# Mutating a minibinder against a bacterial PIN domain-containing protein

The starting design is a helical minibinder of 85 residues that rests mainly its second and third helices against the target, a bacterial PIN domain-containing protein.

Target: MPPDSVLYWDSSAVLSALVKDRHSDQAWESARKKAYHLISSLVVAEVHAVLNRMNREGYLADILVKAALEAFSQGPWRLVRLDPLPSDIASLARKWPLRGADLWHLALAVRLKQDLPELGLLTFDRRLNAAAWGEGLWLSVGDGSVGR

Starting design: MKEEELFEILEKAFKRLAGDFSEEEQKEVKELMKDAKESGSWLYYLILYYAIKVLGDKYGSDSSDFDELLEIIFELMQKAWEKRI

The two are predicted to dock like this:
């Protein structure tokens, strides 16, 4: 039976599922959902970069970095090979005060929603979450956003 | 077998091997085991699975004791998967 929902994950949300932090409970609950779990190539790059940086800086033990990267590759996430539209990026940038990577995530999620009306954006960044809510990308039930 | 019984078996199996690991590795795996149990997340059991696999590669990839650990973790992961929302 196909899943009822679609979650697009930003990089910080994926990292919270792989490395314990204050958002990990919510990330783990989301990863357990029977849903399509989507990520972009930007997420792949950022997850690898952050985990290796944490290891080099002594914040994450070698065994945990290796385990997290294997779990990332074997986890529920499916890579979407699609870019945001430049016109979406331009219009969303005028509307929302976001950093470049957050803008990328938002614009891609907006594009994906055109074909996947049930899609919500999963992020723990307050600015990106507010923008996602404003663009109709809230998660469908009782998560971290108002389901409207 | 019940999840609680499997986790007790996991802890005992890990204790038999823990002497081979550094103190830091022992601590990290114990914390990971606790986090996996408390979260109930199949994904966190997957992370635990690969942590043990990394240790097996480092200290004895052909040991039946490591294979036993991996099998127990895999069963726990499957049970957690079956409980997903």
């Amino acid at each position: 039976m196909p899943p009822d929902s679609v979650l697009y994950w930003d990089s910080s949300a994926v990292l919270s599922a792989l490395v314990k932090d204050r958002h990990s409970d919510q990330a783990w609950e989301s990863a357990r959902k029977k849903a399509y779990h989507l990520i972009s190539s930007l997420v792949v790059a950022e997850v690898h970069a952050v985990l290796n940086r944490m290891n080099r800086e002594g914040y994450l033990a070698d065994i945990l970095v290796k385990a997290a990267l294997e779990a990332f590759s074997q986890g529920p996430w499916r890579l979407v090979r699609l870019d945001p539209l430049p016109s979406d990026i331009a219009s969303l940038a005028r509307k929302w005060p976001l950093r470049g990577a957050d803008l990328w995530h938002l614009a891609l999620a907006v594009r994906l929603k055109q074909d996947l009306p049930e899609l919500g954006l999963l992020t723990f960044d307050r600015r990106l979450n507010a923008a996602a809510w404003g663009e109709g990308l809230w998660l469908s039930v009782g998560d971290g956003s108002v389901g409207r | 077998m019940k999840e609680e019984e499997l986790f007790e078996i996991l802890e005992k199996a890990f204790k038999r091997l823990a002497g081979d690991f550094s103190e830091e590795e022992q601590k990290e795996v114990k914390e990971l085991m606790k986090d996996a149990k408390e979260s109930g997340s199949w994904l966190y059991y997957l992370i635990l699975y690969y942590a043990i696999k990394v240790l097996g590669d480092k200290y004895g990839s052909d040991s039946s004791d490591f294979d036993e650990l991996l099998e127990i973790i895999f069963e726990l992961m499957q049970k957690a998967w079956e409980k997903r929302i």

Helix 3 lays Leu43, Leu46 and Ile47 on a hydrophobic patch that includes target Leu18, Ala71 and Trp77. On helix 2, Asp35 forms a salt bridge with target Lys20.

All structures and outcomes are computed predictions, with nothing measured in the lab. Each round mutates the reference, meaning the best binder so far.

## 1. Tyr50→Lys and Ile85→Phe

This variant has lower predicted affinity than the starting design, which remains the reference. Tyr50 lies against target Ala67, Glu70 and Gln74, while the terminal Ile85 only grazes the target. The variant cannot be placed reliably, so contacts do not explain the decline.

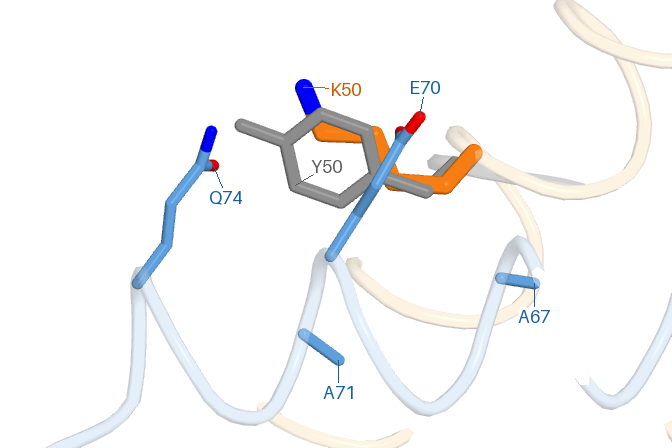
Tyr50→Lys near target Ala67, Glu70 and Gln74, with the old side chain gray, the new one orange and target residues blue. Only one of the repeated predictions is pictured each time, with dashes for its possible hydrogen bonds; the text counts only contacts that most of the models share.

## 2. Tyr44→His and Ala51→Val

These helix 3 mutations bring a large decline in predicted binding and are dropped. Tyr44 meets target Trp28, and Ala51 meets target Ile63. A smaller, polar ring or a crowding valine could disturb that fit, but the variant's position is too uncertain to tell.

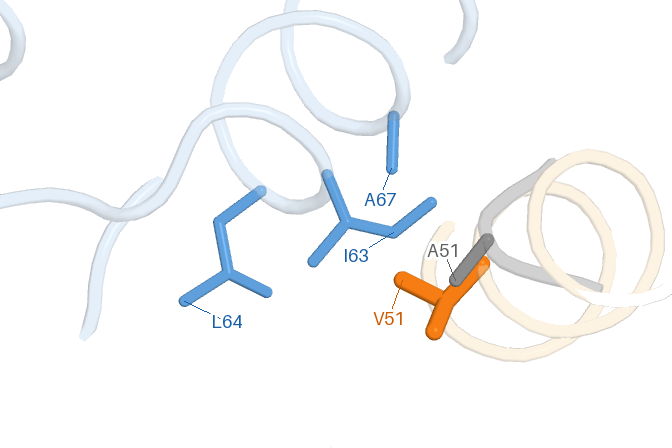
Ala51→Val near target Ile63, Leu64 and Ala67.

## 3. Tyr50→Asn

With Asn50, the binder is predicted to bind far more tightly and becomes the reference. Asparagine keeps tyrosine's contacts with target Ala67 and Glu70 and hydrogen-bonds to target Gln74, suggesting that a compact amide suits this polar edge. Elsewhere, binder Tyr44 gains a hydrogen bond to the backbone of target Lys20, while binder Ser39 and Ala51 lose contacts.

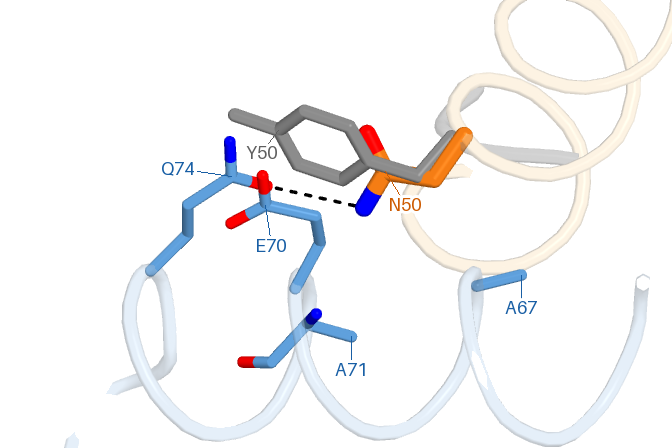
Tyr50→Asn beside target Ala67, Glu70 and Gln74.

## 4. Leu43→Trp

Predicted affinity falls far below the reference, so Leu43 stays. Leucine touches target Ala17, whereas tryptophan spreads across target Ala17 to Lys20. The binder shifts and its Asp35 loses the salt bridge to target Lys20. The ring probably needs more room than this site offers.

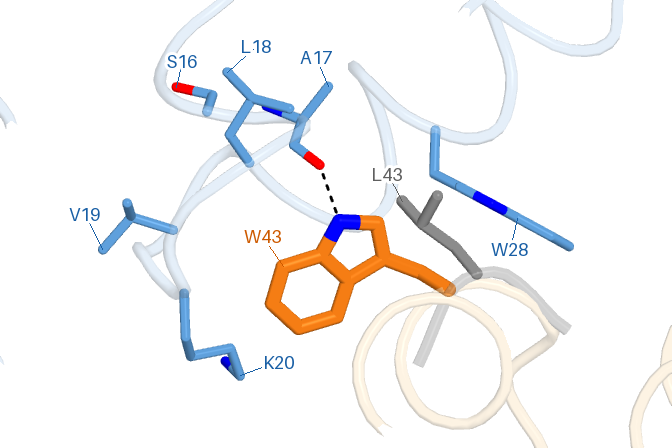
Leu43→Trp near target Ala17 to Lys20, with the old binder laid onto the new pose.

## 5. Asp35→Glu and Leu43→Phe

The computed outcome is a decline in binding, and neither mutation is kept. Phe43 reaches beyond target Ala17 to Ser24 and Trp28, the binder shifts, and Glu35 fails to retain the bridge to target Lys20. The resemblance to round 4 suggests aromatic crowding, although the longer acid may contribute.

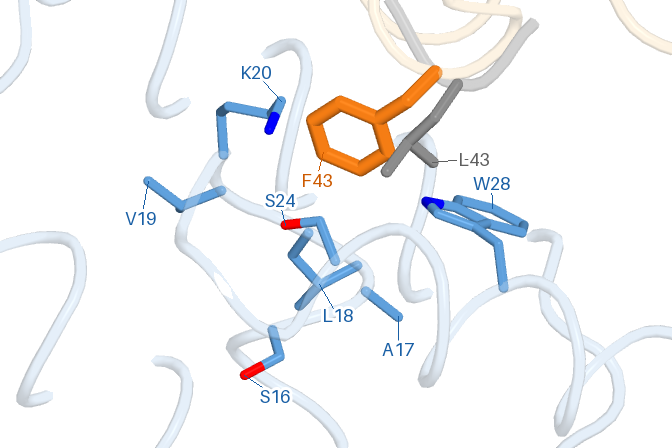
Leu43→Phe near target Ala17, Lys20 and Trp28, with the old binder laid onto the new pose.

## 6. Glu25→Trp and Ile85→Glu

With this pair, the binder is expected to bind much more loosely, and the reference stands. Glu25 on helix 2 rests against target Ile63, and Ile85 pairs backbone to backbone with target Arg32 and Lys34. No dependable arrangement emerges for the variant, leaving the cause open.

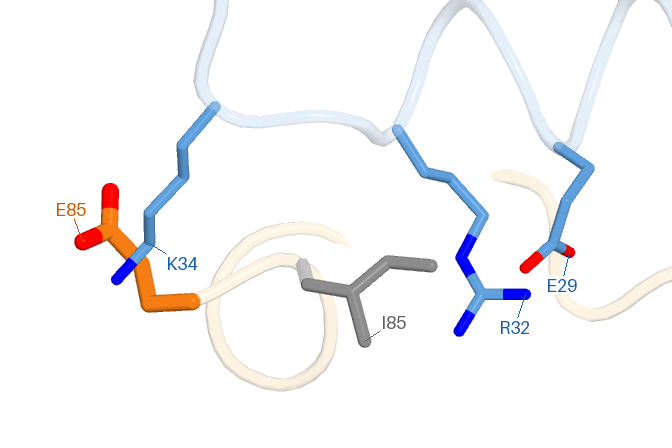
Ile85→Glu near target Glu29, Arg32 and Lys34, with the variant laid onto the earlier pose.

## 7. Asn50→His and Leu55→Trp

This variant has much lower modelled affinity and is discarded. His50 preserves asparagine's contacts, including the hydrogen bond to target Gln74. Trp55 only brushes target Ile63, where leucine sits snugly, and the binder moves. Bulk at position 55 is a plausible cause, though it is not tested alone.

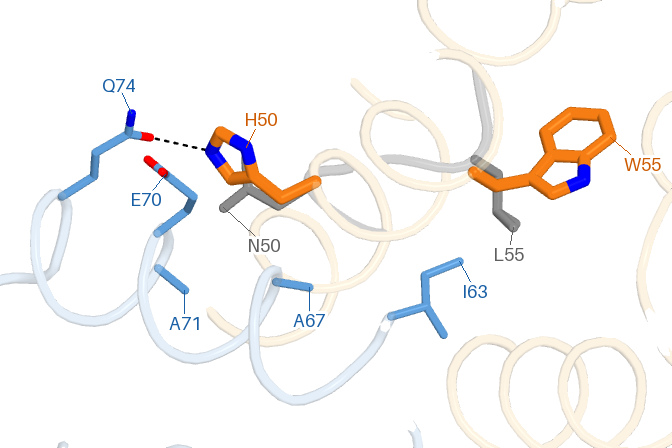
Asn50→His and Leu55→Trp with target Ile63, Glu70 and Gln74.

## 8. Leu32→Ile and Trp42→Phe

These mutations produce a decline in predicted binding and are set aside. Ile32 on helix 2 still meets target Leu64. Phe42, however, loses tryptophan's contact with target Pro76, and binder Leu43 leaves target Ala17. The smaller ring may be too short to reach the target loop.

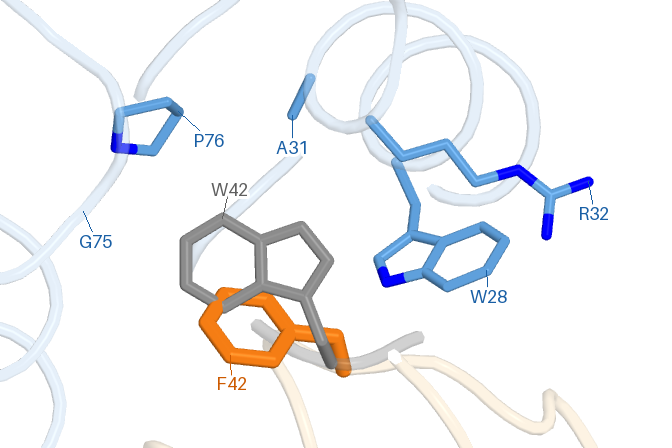
Trp42→Phe near target Ala31, Gly75 and Pro76.

## 9. Tyr44→Pro and Val54→His

Carrying both mutations, the binder is predicted to bind far more tightly and becomes the reference. Pro44 gives up the hydrogen bond to target Lys20 but stays against target Trp28, which binder Asp35 and Ser41 now also contact. Proline is often tolerated in a helix's first turn, and its small ring may let neighbours approach.

Further along helix 3, His54 keeps valine's contact with target Lys66 and trades that with target Ile63 for a hydrogen bond to target Glu70. Either mutation, or both, could account for the gain.

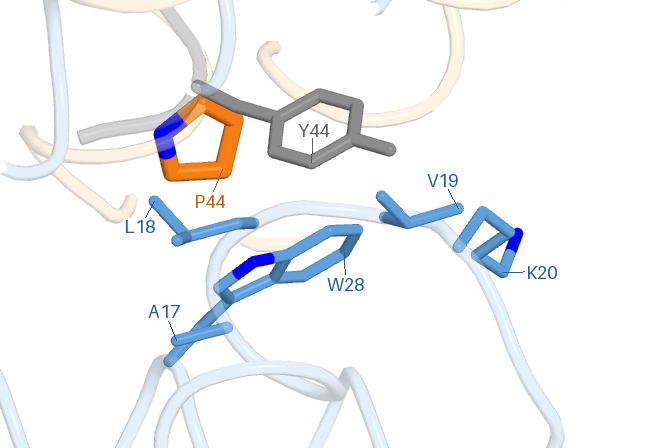
Tyr44→Pro beside target Lys20 and Trp28.

## 10. Glu24→Gln and Glu28→Gln

Predicted affinity is higher, making this helix 2 variant the reference. Glu24 hardly reaches target Ala61, whereas Gln24 rests on it and hydrogen-bonds to the backbone of target Gly58. Gln28 keeps the contact with target Leu64, adds Leu60, and bonds to the backbone of target Tyr59 and Ala61.

Unlike a charged carboxylate, an amide can donate hydrogen bonds to backbone carbonyls, which probably suits this target loop.

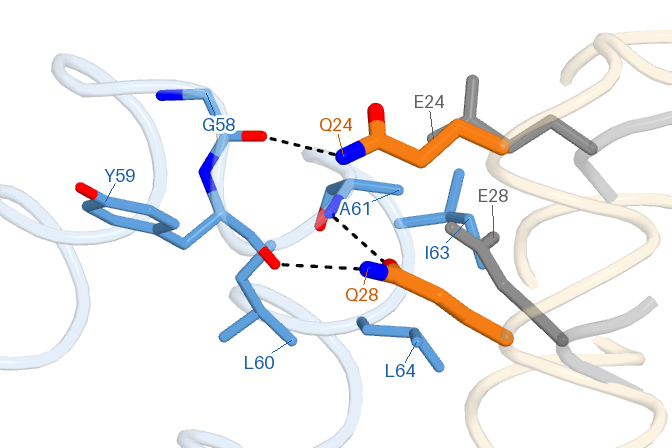
Glu24→Gln and Glu28→Gln beside target Gly58 to Ala61 and Leu64.

## 11. Glu71→Asp and Arg84→Ser

The modelled outcome is essentially no change in binding, so the reference stays. Position 71 on helix 4 has no lasting target contact with either acid. Ser84 still touches target Arg32 and removes a positive charge near target Lys34, but lost contacts, including binder Ile85's backbone bond to target Arg32, may offset that relief.

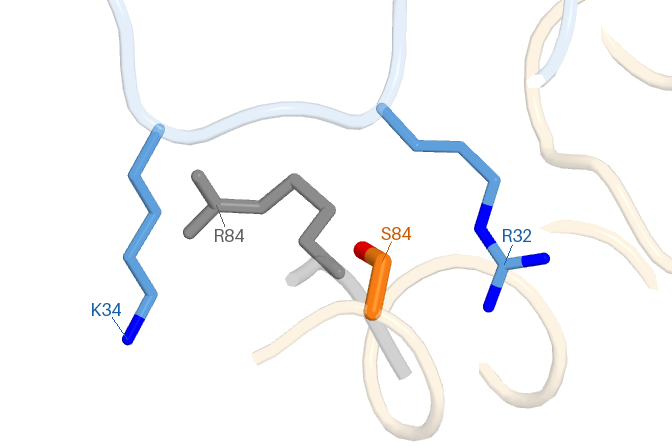
Arg84→Ser near target Arg32 and Lys34.

## 12. Asp35→Ala and Ser41→Glu

With these mutations, the binder is expected to bind about as before, and neither is retained. Ala35 still touches target Lys20 and Trp28 but cannot form a salt bridge. In the binder's loop, Glu41 adds one to target Arg32, which serine merely touches. The exchange may balance out, or neither bridge may matter much.

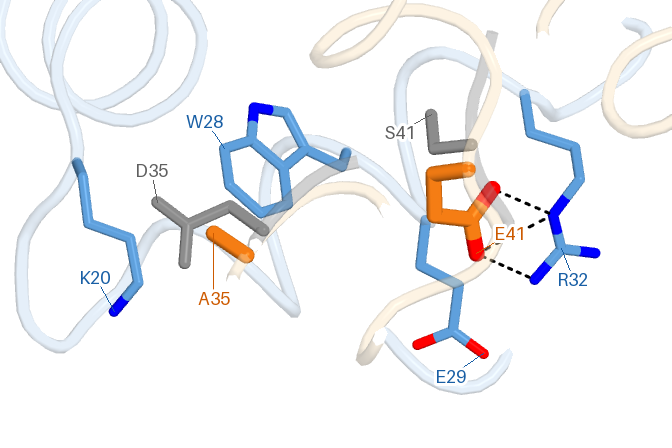
Asp35→Ala and Ser41→Glu with target Lys20, Trp28 and Arg32.

## 13. Glu38→Arg and Asn50→His

Predicted affinity is similar, and the reference holds. Glu38 has no stable target contact, while Arg38 pairs with target Asp25 but approaches the like-charged target Lys20. His50 keeps the hydrogen bond to target Gln74 and loses one to the backbone of target Ala67. Histidine's apparent tolerance here points further toward Trp55 as the problem in round 7.

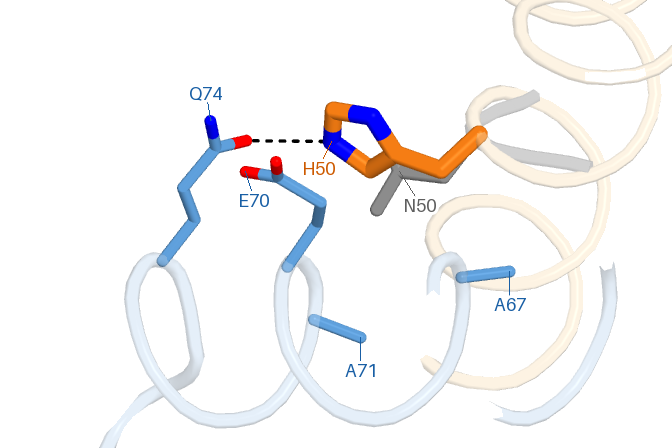
Asn50→His beside target Ala67, Glu70 and Gln74.

## 14. Ser41→Glu

Alone, this mutation yields no appreciable change in computed binding and is not kept. Glu41 again bridges to target Arg32 and touches target Trp28, while binder Lys83 and Ile85 lose their backbone bonds to that arginine. The new bridge seems only to replace existing interactions.

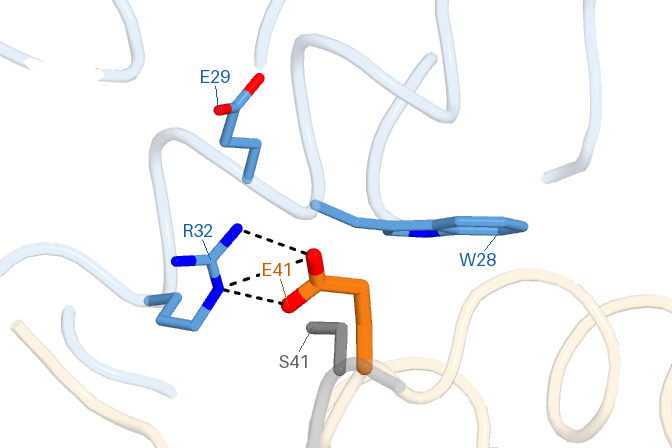
Ser41→Glu near target Trp28, Glu29 and Arg32.

## 15. Asp62→Asn

With Asn62, the binder is predicted to bind much as before, so Asp62 stays. Neither residue engages the target from this loop, which probably explains why removing the charge matters little.

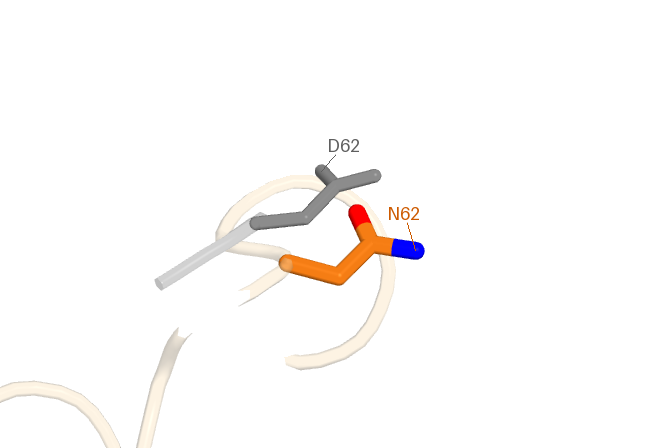
Asp62→Asn, with no target residue close enough to draw.

## 16. Arg16→Lys and Glu38→Arg

This variant has similar modelled affinity and is not carried forward. Position 16 on helix 1 stays out of the interface. Arg38 again sits by target Asp25 and Lys20, where attraction and repulsion may cancel.

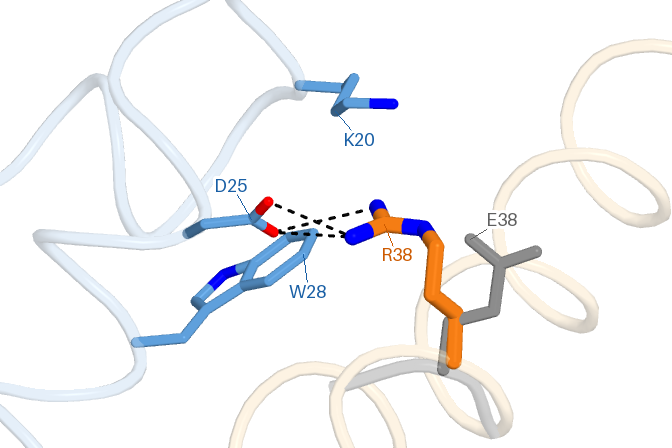
Glu38→Arg near target Lys20, Asp25 and Trp28.

## 17. Ile47→Lys and Arg84→His

The result is a large decline in predicted binding, and both mutations are dropped. Ile47 nestles among target Leu18, Ala67 and Ala71, whereas Lys47 bonds to the backbone of target Leu18 and touches target Ala68. That bond is unlikely to repay burying a charge. His84 also loses most of arginine's contact with target Arg32 and Lys34, so the cause may be shared.

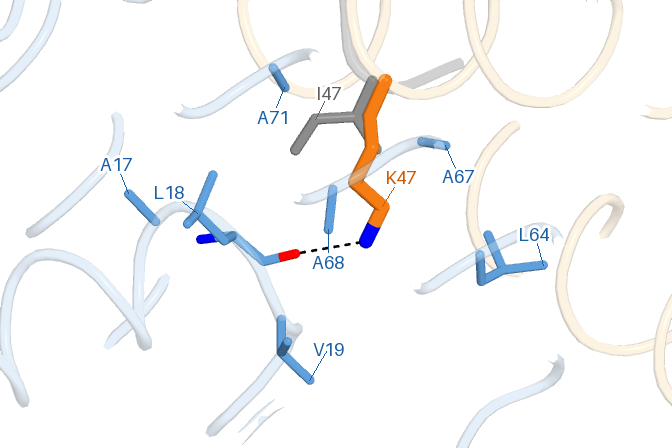
Ile47→Lys among target Leu18, Ala67, Ala68 and Ala71.

## 18. Leu32→Lys and Leu43→Lys

With both lysines, the binder is expected to bind far more loosely, and the reference stands. Leu32 only skims target Leu64, while Leu43 lies against target Ala17 and Trp77. Charge probably fits these nonpolar sites poorly, but the variant has no reliable placement to confirm it.

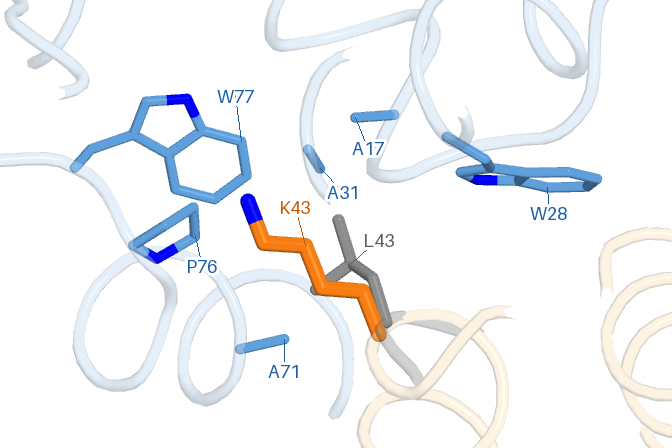
Leu43→Lys near target Ala17, Trp28 and Trp77, with the variant laid onto the earlier pose.

## The final design and what the target wants

The best design is the reference from round 10, with far better predicted binding than the start and a confidently modelled interface. It carries Glu24→Gln, Glu28→Gln, Tyr44→Pro, Tyr50→Asn and Val54→His.

Final design: MKEEELFEILEKAFKRLAGDFSEQEQKQVKELMKDAKESGSWLPYLILYNAIKHLGDKYGSDSSDFDELLEIIFELMQKAWEKRI

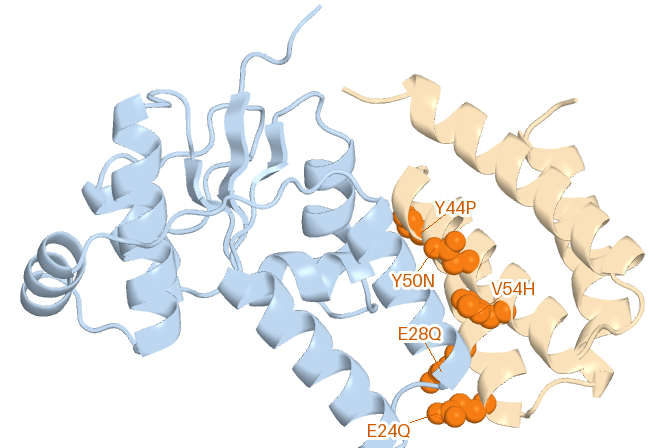
The final complex, with the target pale blue, the binder pale orange and the mutated side chains as orange spheres.

The predictions favor a hydrophobic centre on binder helix 3: Trp42 against target Pro76, aliphatic residues at 43, 46 and 47, and compact Pro44 on target Trp28. Around it they favor hydrogen-bonding side chains, with Asn50 facing target Gln74, His54 facing target Glu70, and Gln24 and Gln28 reaching the target backbone from Gly58 to Ala61. Of the retained mutations, only Tyr50→Asn is tested alone.

Extra salt bridges from binder positions 38 and 41 offer no clear predicted gain. The predictions argue against aromatic bulk at 43 and, on the evidence of paired mutations, against lysine at 43 or 47, a smaller ring at 42 and tryptophan at 55.